# Side-chain replacements in a minibinder for endoribonuclease YbeY

Target, YbeY from Chloroflexota (possibly a single domain): MDIDNRTDLIDFIIDENRLHSISENILTHYFDTIPELSLSFITPREIQELNKTYRGYDEVTDVLTFPSDGEVDPETGKEYLGDILICVSRASEQAASSNHPLQNEIELLLIHGLLHLLGYDHSDESQKEEMWALQNEYLDLFNINLGRKPGEDLGY

Starting binder, 68 residues: MKTKITAALELINKLKEGENVKSYRIEKESGSYLVVEVEFKDGEVIRAPVFNKELKDYVLELIEEALQ

In silico complex, binder last:
Amino acid sequence: MDIDNRTDLIDFIIDENRLHSISENILTHYFDTIPELSLSFITPREIQELNKTYRGYDEVTDVLTFPSDGEVDPETGKEYLGDILICVSRASEQAASSNHPLQNEIELLLIHGLLHLLGYDHSDESQKEEMWALQNEYLDLFNINLGRKPGEDLGY
Amino acid sequence: MKTKITAALELINKLKEGENVKSYRIEKESGSYLVVEVEFKDGEVIRAPVFNKELKDYVLELIEEALQ
Repeated sequence: MDIDNRTDLIDFIIDENRLHSISENILTHYFDTIPELSLSFITPREIQELNKTYRGYDEVTDVLTFPSDGEVDPETGKEYLGDILICVSRASEQAASSNHPLQNEIELLLIHGLLHLLGYDHSDESQKEEMWALQNEYLDLFNINLGRKPGEDLGY
Repeated sequence: MKTKITAALELINKLKEGENVKSYRIEKESGSYLVVEVEFKDGEVIRAPVFNKELKDYVLELIEEALQ
């Protein structure tokens, strides 16, 4: 997983090794060879414009995902899974309002984004229950403590 | 390190300034995959690999608009 930080949040500190560990642990359940993916921390303006253009909502969201169609990256020879985009400013507000660390919020959003890249969805009640049950299992597995109920509505 | 989506976002942001493309070259294209290199009138060159169909279509649309 490649990580890039474009956020406008000055004091943003994250444990990237833990994010890599979470992604690798999840992806080994689905792939014999772990695919490539990108995690990018972006500004509120950037994510709002993408959310408007591709999801039809003119608002800042906490996470967006752009799945790949199973294309192989010619530079790595690996399948490319897609992109996860996190608005750190929005995640920071949500972490503060829920009284847990920003790190825990970012880990939640990473898990949520990974499940979307794996083809899980929450467009109807049955899919929503399946996706959120699996998300809760990973939160427990990684000891990610939240100050709010897991499975509250998240961006794509 | 710069991600693939970051390179695509940088390209999109510059293309949206408008009327600023000198030339472009499609290095590779299939299905949902695009590698494009754009030379701007200010001399900047941005190469972006894109692995998503919606982003690919958006980038191509913006290039056509920015050639005006």

The target site included a helical stretch bearing Glu46, Leu50, Thr53 and Tyr54, strands carrying Asp4, Phe66, Asp83 and Leu85, and an acidic loop running through Asp69, Glu71, Asp73 and Glu75. The binder met it with two helices and the neighbouring strands and loops.

Every structure and binding effect described here was predicted by computation, not measured. Each step was compared with the parent, the best design up to that point.

## Step 1: K4N + K16Y + F51G + E54D

These four replacements were predicted to diminish binding sharply. In the parent, binder Lys4, Lys16 and Glu54 formed salt bridges with target Asp73, Glu49 and Arg55, respectively, while binder loop residue Phe51 lay against target Glu71, Asp73 and Tyr80. The variant could not be placed reliably. Removing two positive charges and an aromatic ring plausibly hurt, but the effects could not be separated.

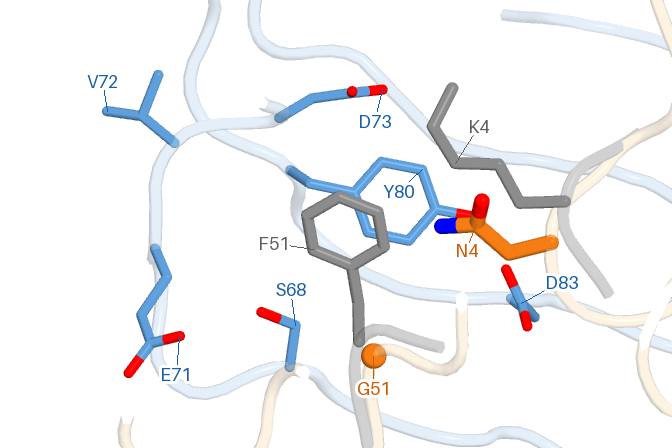
F51G and K4N near target Glu71, Asp73 and Tyr80, with old side chains gray, new ones orange and target residues blue. In every panel, a dashed line is a polar contact in that particular model; the text counts only contacts that most of the models share.

## Step 2: K4L

With K4L alone, computed binding went down. Lys4, in the binder's first helix, had paired with target Asp73 and rested against Tyr80. Leucine kept a hydrocarbon chain but no charge, so the lost salt bridge was a likely cause, although the variant's position was too uncertain to confirm it.

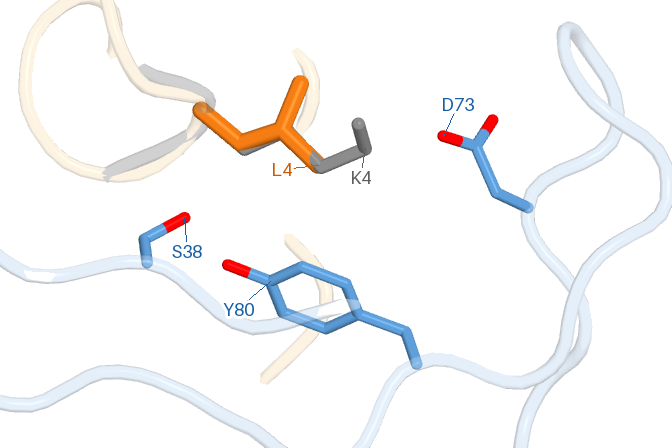
K4L beside target Ser38, Asp73 and Tyr80.

## Step 3: V50A

The predicted effect of V50A was neutral. Neither side chain at this position in the binder's third strand made a lasting contact with the target. Contacts elsewhere shifted without net benefit, and valine stayed.

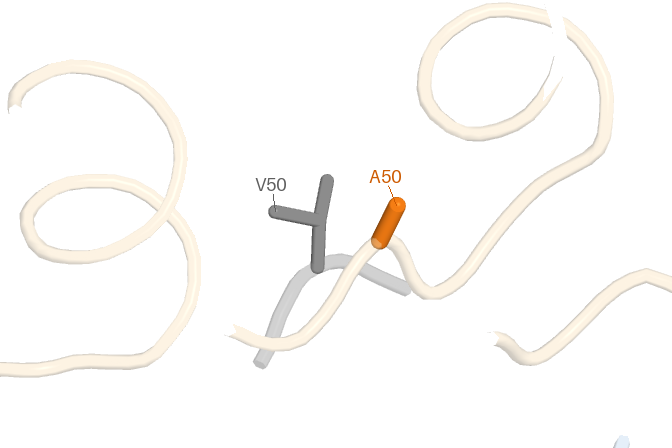
V50A, with no target residue near enough to be drawn.

## Step 4: T3S + I5M + T6G + S30E

This combination was about level with the parent by the score and was not kept. At the binder's N-terminal end, Ser3 hydrogen-bonded to target Asp4 and Ser40, Met5 added target Phe66 to isoleucine's contacts with Asp83 and Leu85, and Gly6 bonded to target Arg6 through its backbone. Binder Glu30, like serine before it, only grazed target Glu71. The salt bridge from binder Glu10 to target Arg6 disappeared, so gains and losses may have cancelled.

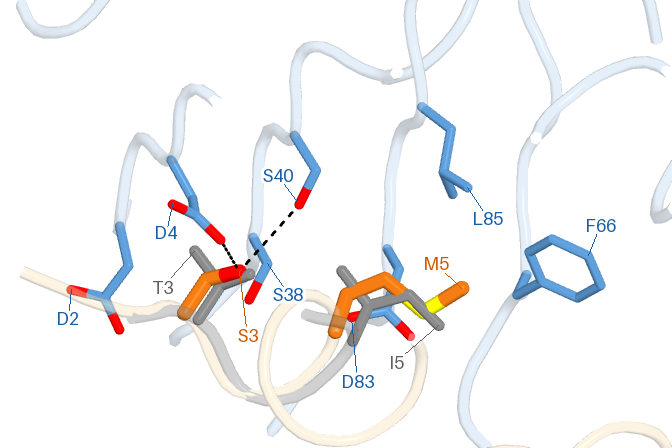
T3S and I5M among target Asp4, Ser40, Phe66, Asp83 and Leu85.

## Step 5: T3S + T6S

The double serine variant was expected to be a stronger binder and became the parent. Binder Thr3 had touched several target residues and hydrogen-bonded to Ser40, whereas Ser3 bonded to target Asp4 through both backbone and side chain. Binder position 6 moved its hydrogen bonding from target Asp4 to Arg6. Dropping two methyl groups while keeping the hydroxyls may have let this segment fit more closely, though neither replacement was tested alone.

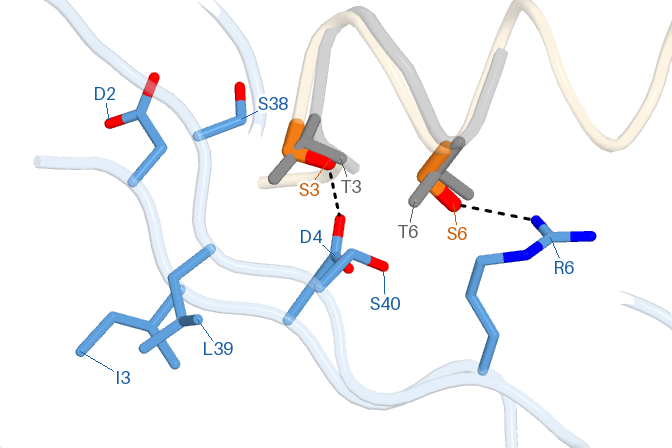
T3S and T6S near target Asp4, Arg6 and Ser40.

## Step 6: L55Y

L55Y had a strongly negative predicted effect. Leu55, in the binder's second helix, had nestled against target Tyr54 and Phe66. With tyrosine, no dependable arrangement of the complex emerged. The space beside these rings probably could not accommodate a longer, rigid side chain with a polar tip.

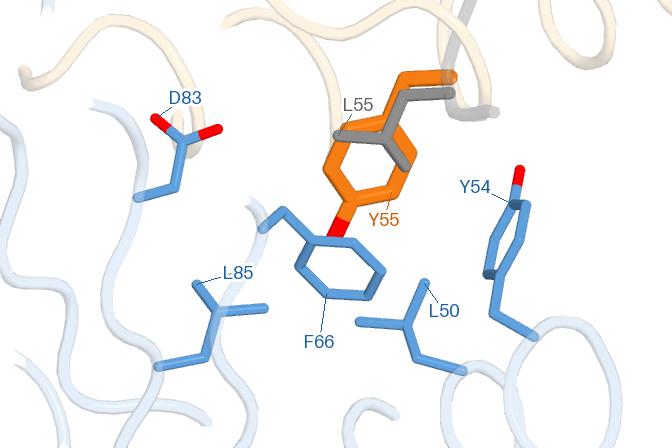
L55Y near target Leu50, Tyr54 and Phe66.

## Step 7: R47K

Computed binding hardly moved with R47K. Arg47, in the binder's third strand, had formed a salt bridge with target Glu75 that lysine did not maintain. Arginine was retained, but this bridge apparently contributed little.

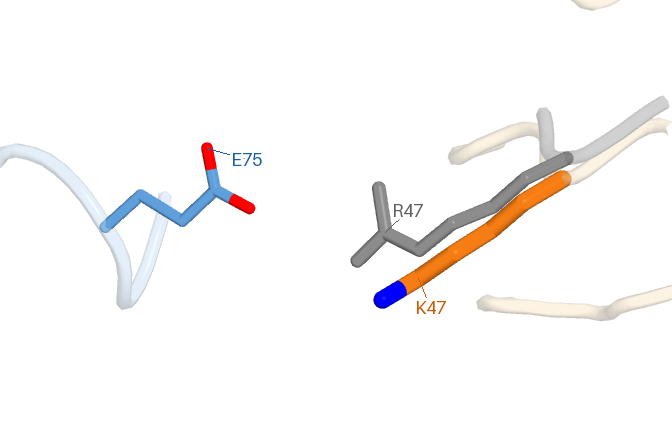
R47K and target Glu75.

## Step 8: N52Y

N52Y was expected to bind about as well as the parent. Binder loop residue Asn52 had touched target Phe66 and hydrogen-bonded to the backbone of Pro67. Tyrosine kept the Phe66 contact and bonded instead to the backbones of target Phe66 and Asp83, though binder Ser32 and Phe51 each lost a hydrogen bond. One set of polar contacts seemed to substitute for another, and asparagine stayed.

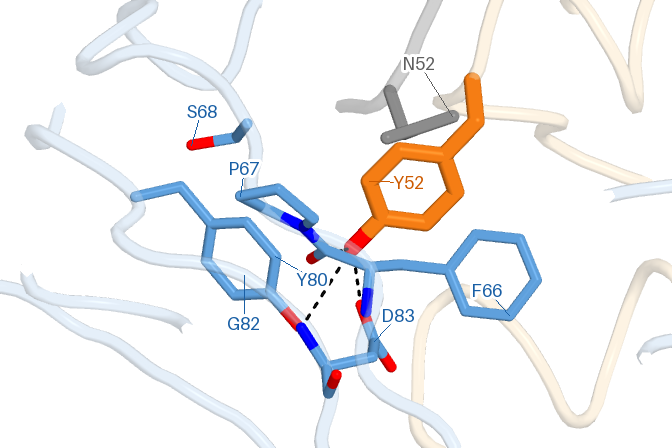
N52Y among target Phe66, Pro67 and Asp83.

## Step 9: N13S

N13S was predicted to boost binding and was carried forward. Asn13, in the binder's first helix, had hydrogen-bonded to target Glu46, while serine had no persistent partner. Elsewhere, binder Ser3 gained contacts with target Asp2 and Ser38, and binder Glu54 lost its bridge to target Arg55. These shifts offered no clear explanation for the gain.

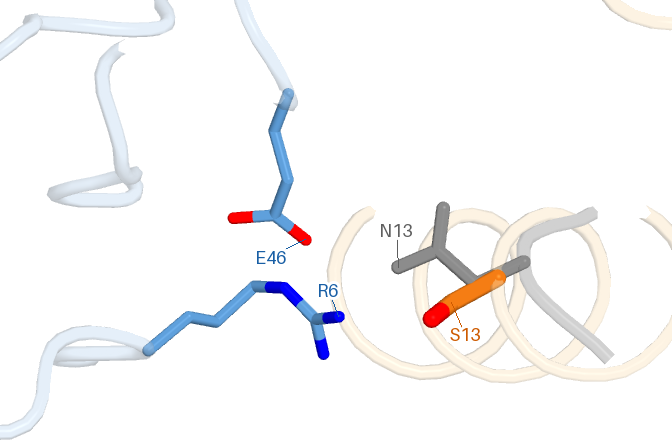
N13S near target Arg6 and Glu46.

## Step 10: E54F

The E54F variant was superior by the score and became the next parent. Glu54, in the binder's second helix, had by then only leaned on target Tyr54. Phenylalanine reached target Thr53, Tyr54 and Phe66. An aromatic ring probably suited this largely nonpolar surface better than a carboxylate without a charged partner.

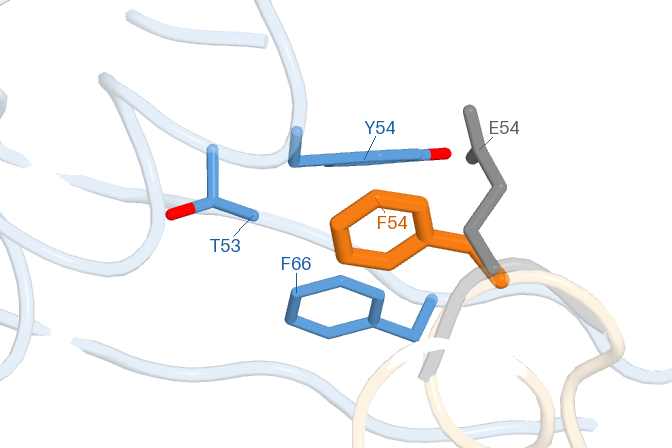
E54F beside target Thr53, Tyr54 and Phe66.

## Step 11: M1S + I5M + N20K + P49Q

Computed binding went up with this set, and all four replacements were kept. Binder Met5 exchanged isoleucine's contact with target Ser38 for one with Phe66, while keeping Asp83 and Leu85. Gln49, in the binder's third strand, made a hydrogen bond to target Glu75 that proline could not offer. Binder Lys4 also gained a bridge to target Glu36, whereas binder Ser1 and Lys20 had no lasting contacts. No single replacement could be credited.

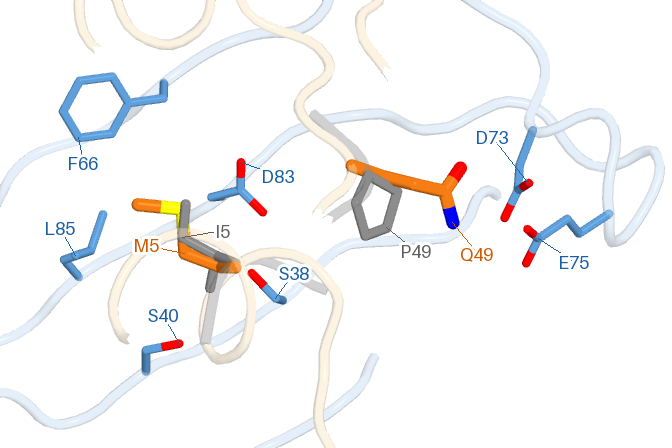
I5M and P49Q near target Phe66, Glu75, Asp83 and Leu85.

## Step 12: M5R

M5R was expected to make a weaker binder. Binder Met5 had lain against target Phe66, Asp83 and Leu85, but arginine touched only Ser38, and binder Ser3 lost its bonds to target Asp4. Despite the acidic residues nearby, this spot seemed to suit a nonpolar side chain such as methionine or isoleucine.

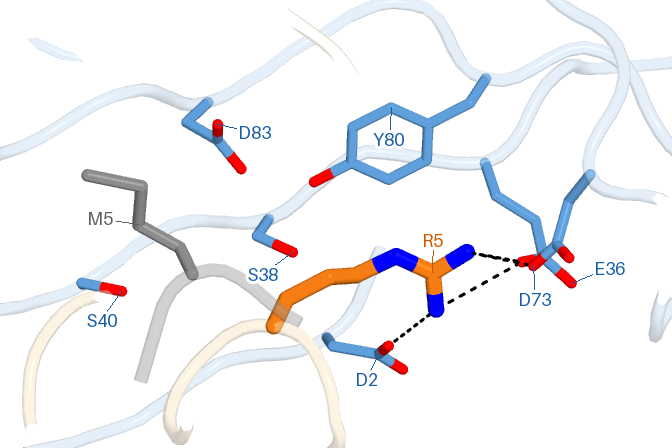
M5R near target Glu36, Ser38 and Asp83.

## Step 13: N52V

With N52V, computed binding fell steeply. Valine still touched target Phe66, but its side chain could not hydrogen-bond to the Pro67 backbone. Binder Ser3 also lost its bonds to target Asp4, and Met5 its contact with Phe66. Together with the tolerated tyrosine, this suggested that binder position 52 needed a hydrogen bond to the target backbone.

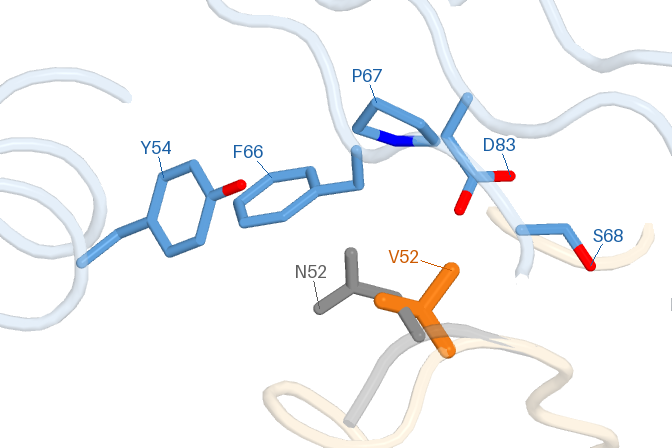
N52V beside target Phe66 and Pro67.

## Step 14: L9D

The L9D variant was far inferior by the score. Leu9, in the binder's first helix, had rested against target Arg6 and Leu85, and the variant had no trustworthy placement. Aspartate probably removed useful hydrophobic contact and put a charge against Leu85, a cost the nearby arginine apparently could not offset.

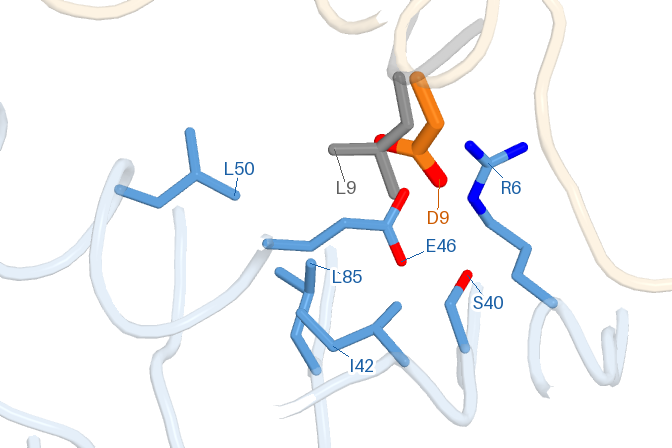
L9D laid onto the parent's pose, near target Arg6, Leu50 and Leu85.

## Step 15: N52Q

N52Q was predicted to diminish binding greatly. Glutamine kept the contact with target Phe66 but lost the bond to the Pro67 backbone, and binder Glu27 came close to the like-charged target Glu75. The amide was the same as asparagine's, so one extra methylene apparently put it out of position.

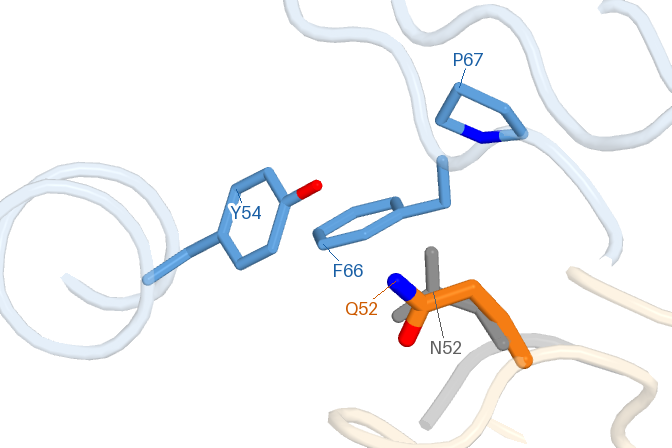
N52Q near target Tyr54, Phe66 and Pro67.

## Step 16: Y58Q

For Y58Q, the predicted effect was negative. Tyr58, in the binder's second helix, had covered target Thr53, which glutamine merely brushed. The ring's broad face probably supplied contact that a slimmer polar chain could not.

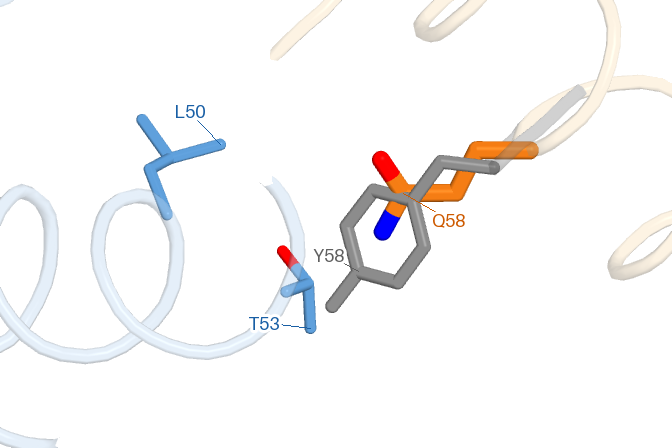
Y58Q near target Leu50 and Thr53.

## Step 17: I12L

I12L left computed binding essentially unchanged. Ile12, in the binder's first helix, had no regular target partner, and leucine only skimmed target Leu50. This conservative exchange at the edge of the interface was not kept.

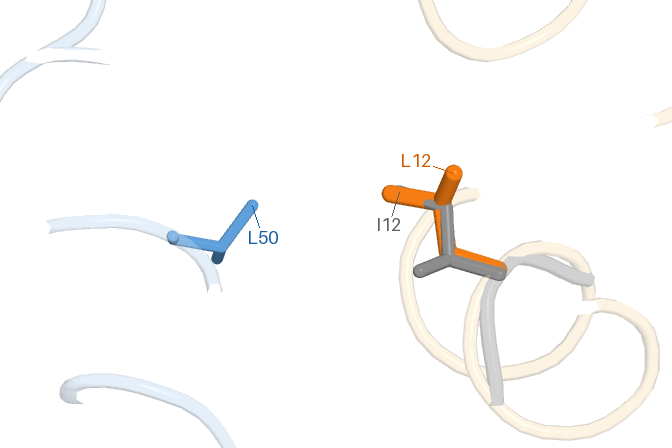
I12L and target Leu50.

## Step 18: K2R + L55N

This pair was expected to give a much weaker binder, and the complex could not be modelled with certainty. Binder Lys2 had only grazed target Asp4, whereas Leu55 had sat against target Phe66. Placing a polar amide at that hydrophobic contact was the likelier cause, though K2R could not be ruled out.

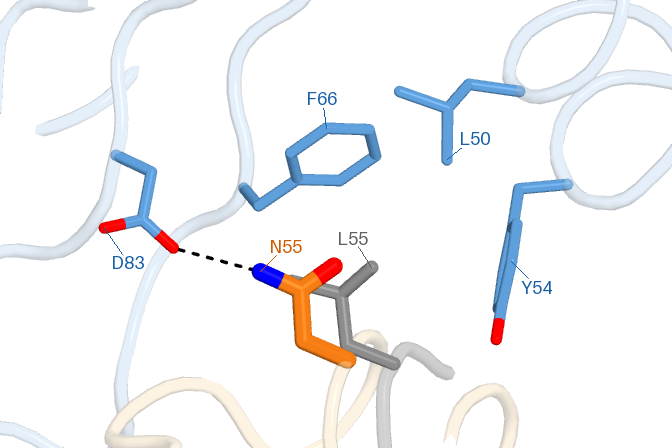
L55N near target Leu50, Tyr54 and Phe66.

## Step 19: S32G + N52D

The predicted effect of these replacements was strongly negative. Binder loop residue Ser32 had hydrogen-bonded to target Asp69, which glycine scarcely reached. Binder Asp52 touched target Phe66 but, lacking asparagine's donor group, made no bond to the Pro67 backbone. Binder Phe51 also lost its backbone bond to target Ser68. The result fitted the earlier pattern at position 52, but S32G may have contributed.

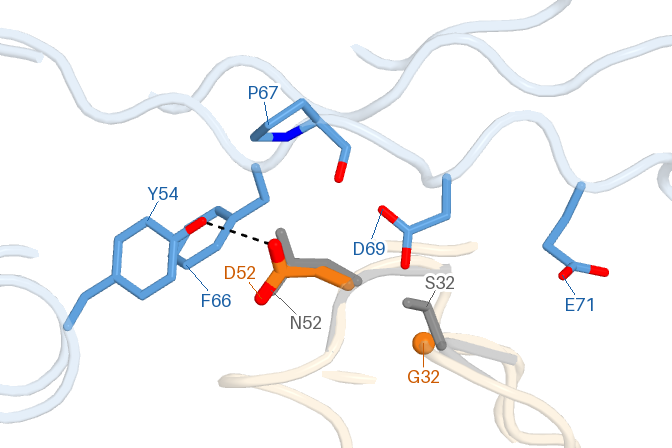
N52D and S32G near target Phe66, Pro67 and Asp69.

## The final design

The best design came from step 11 and carried M1S + T3S + I5M + T6S + N13S + N20K + P49Q + E54F. It was far superior to the start by the score, and its interface was predicted with confidence.

Final binder: SKSKMSAALELISKLKEGEKVKSYRIEKESGSYLVVEVEFKDGEVIRAQVFNKFLKDYVLELIEEALQ

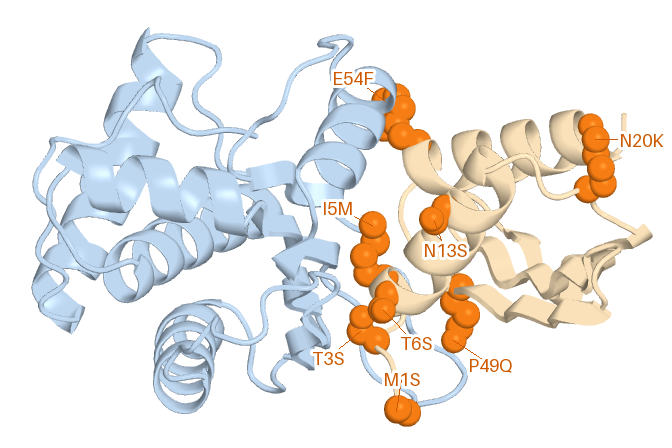
The final complex, with the target pale blue, the binder pale orange and side chains differing from the start as orange spheres.

## What this target wants from a binder

The predictions favored nonpolar side chains over the target surface formed by Thr53, Tyr54, Phe66 and Leu85. On the binder, that meant methionine or isoleucine at 5, leucine at 9 and 55, phenylalanine at 54 and tyrosine at 58. Charges at 5 or 9, tyrosine at 55 and glutamine at 58 were choices to avoid.

Among polar contacts, the predictions favored a well-placed hydrogen bond from binder position 52 to the target backbone. Asparagine supplied one and tyrosine was tolerated in an earlier parent, while valine, glutamine and probably aspartate were unsuitable. Lysine was preferred to leucine at binder position 4, facing target Asp73 and Glu36. Serines at binder positions 3 and 6 were favored as a pair beside target Asp4 and Arg6, as was serine at 13, for unclear reasons.

Binder Ser32, Tyr33, Gln49 and Phe51 lined the target's acidic loop, but their individual importance remained untested. Conservative replacements at binder positions 12, 47 and 50 made little predicted difference.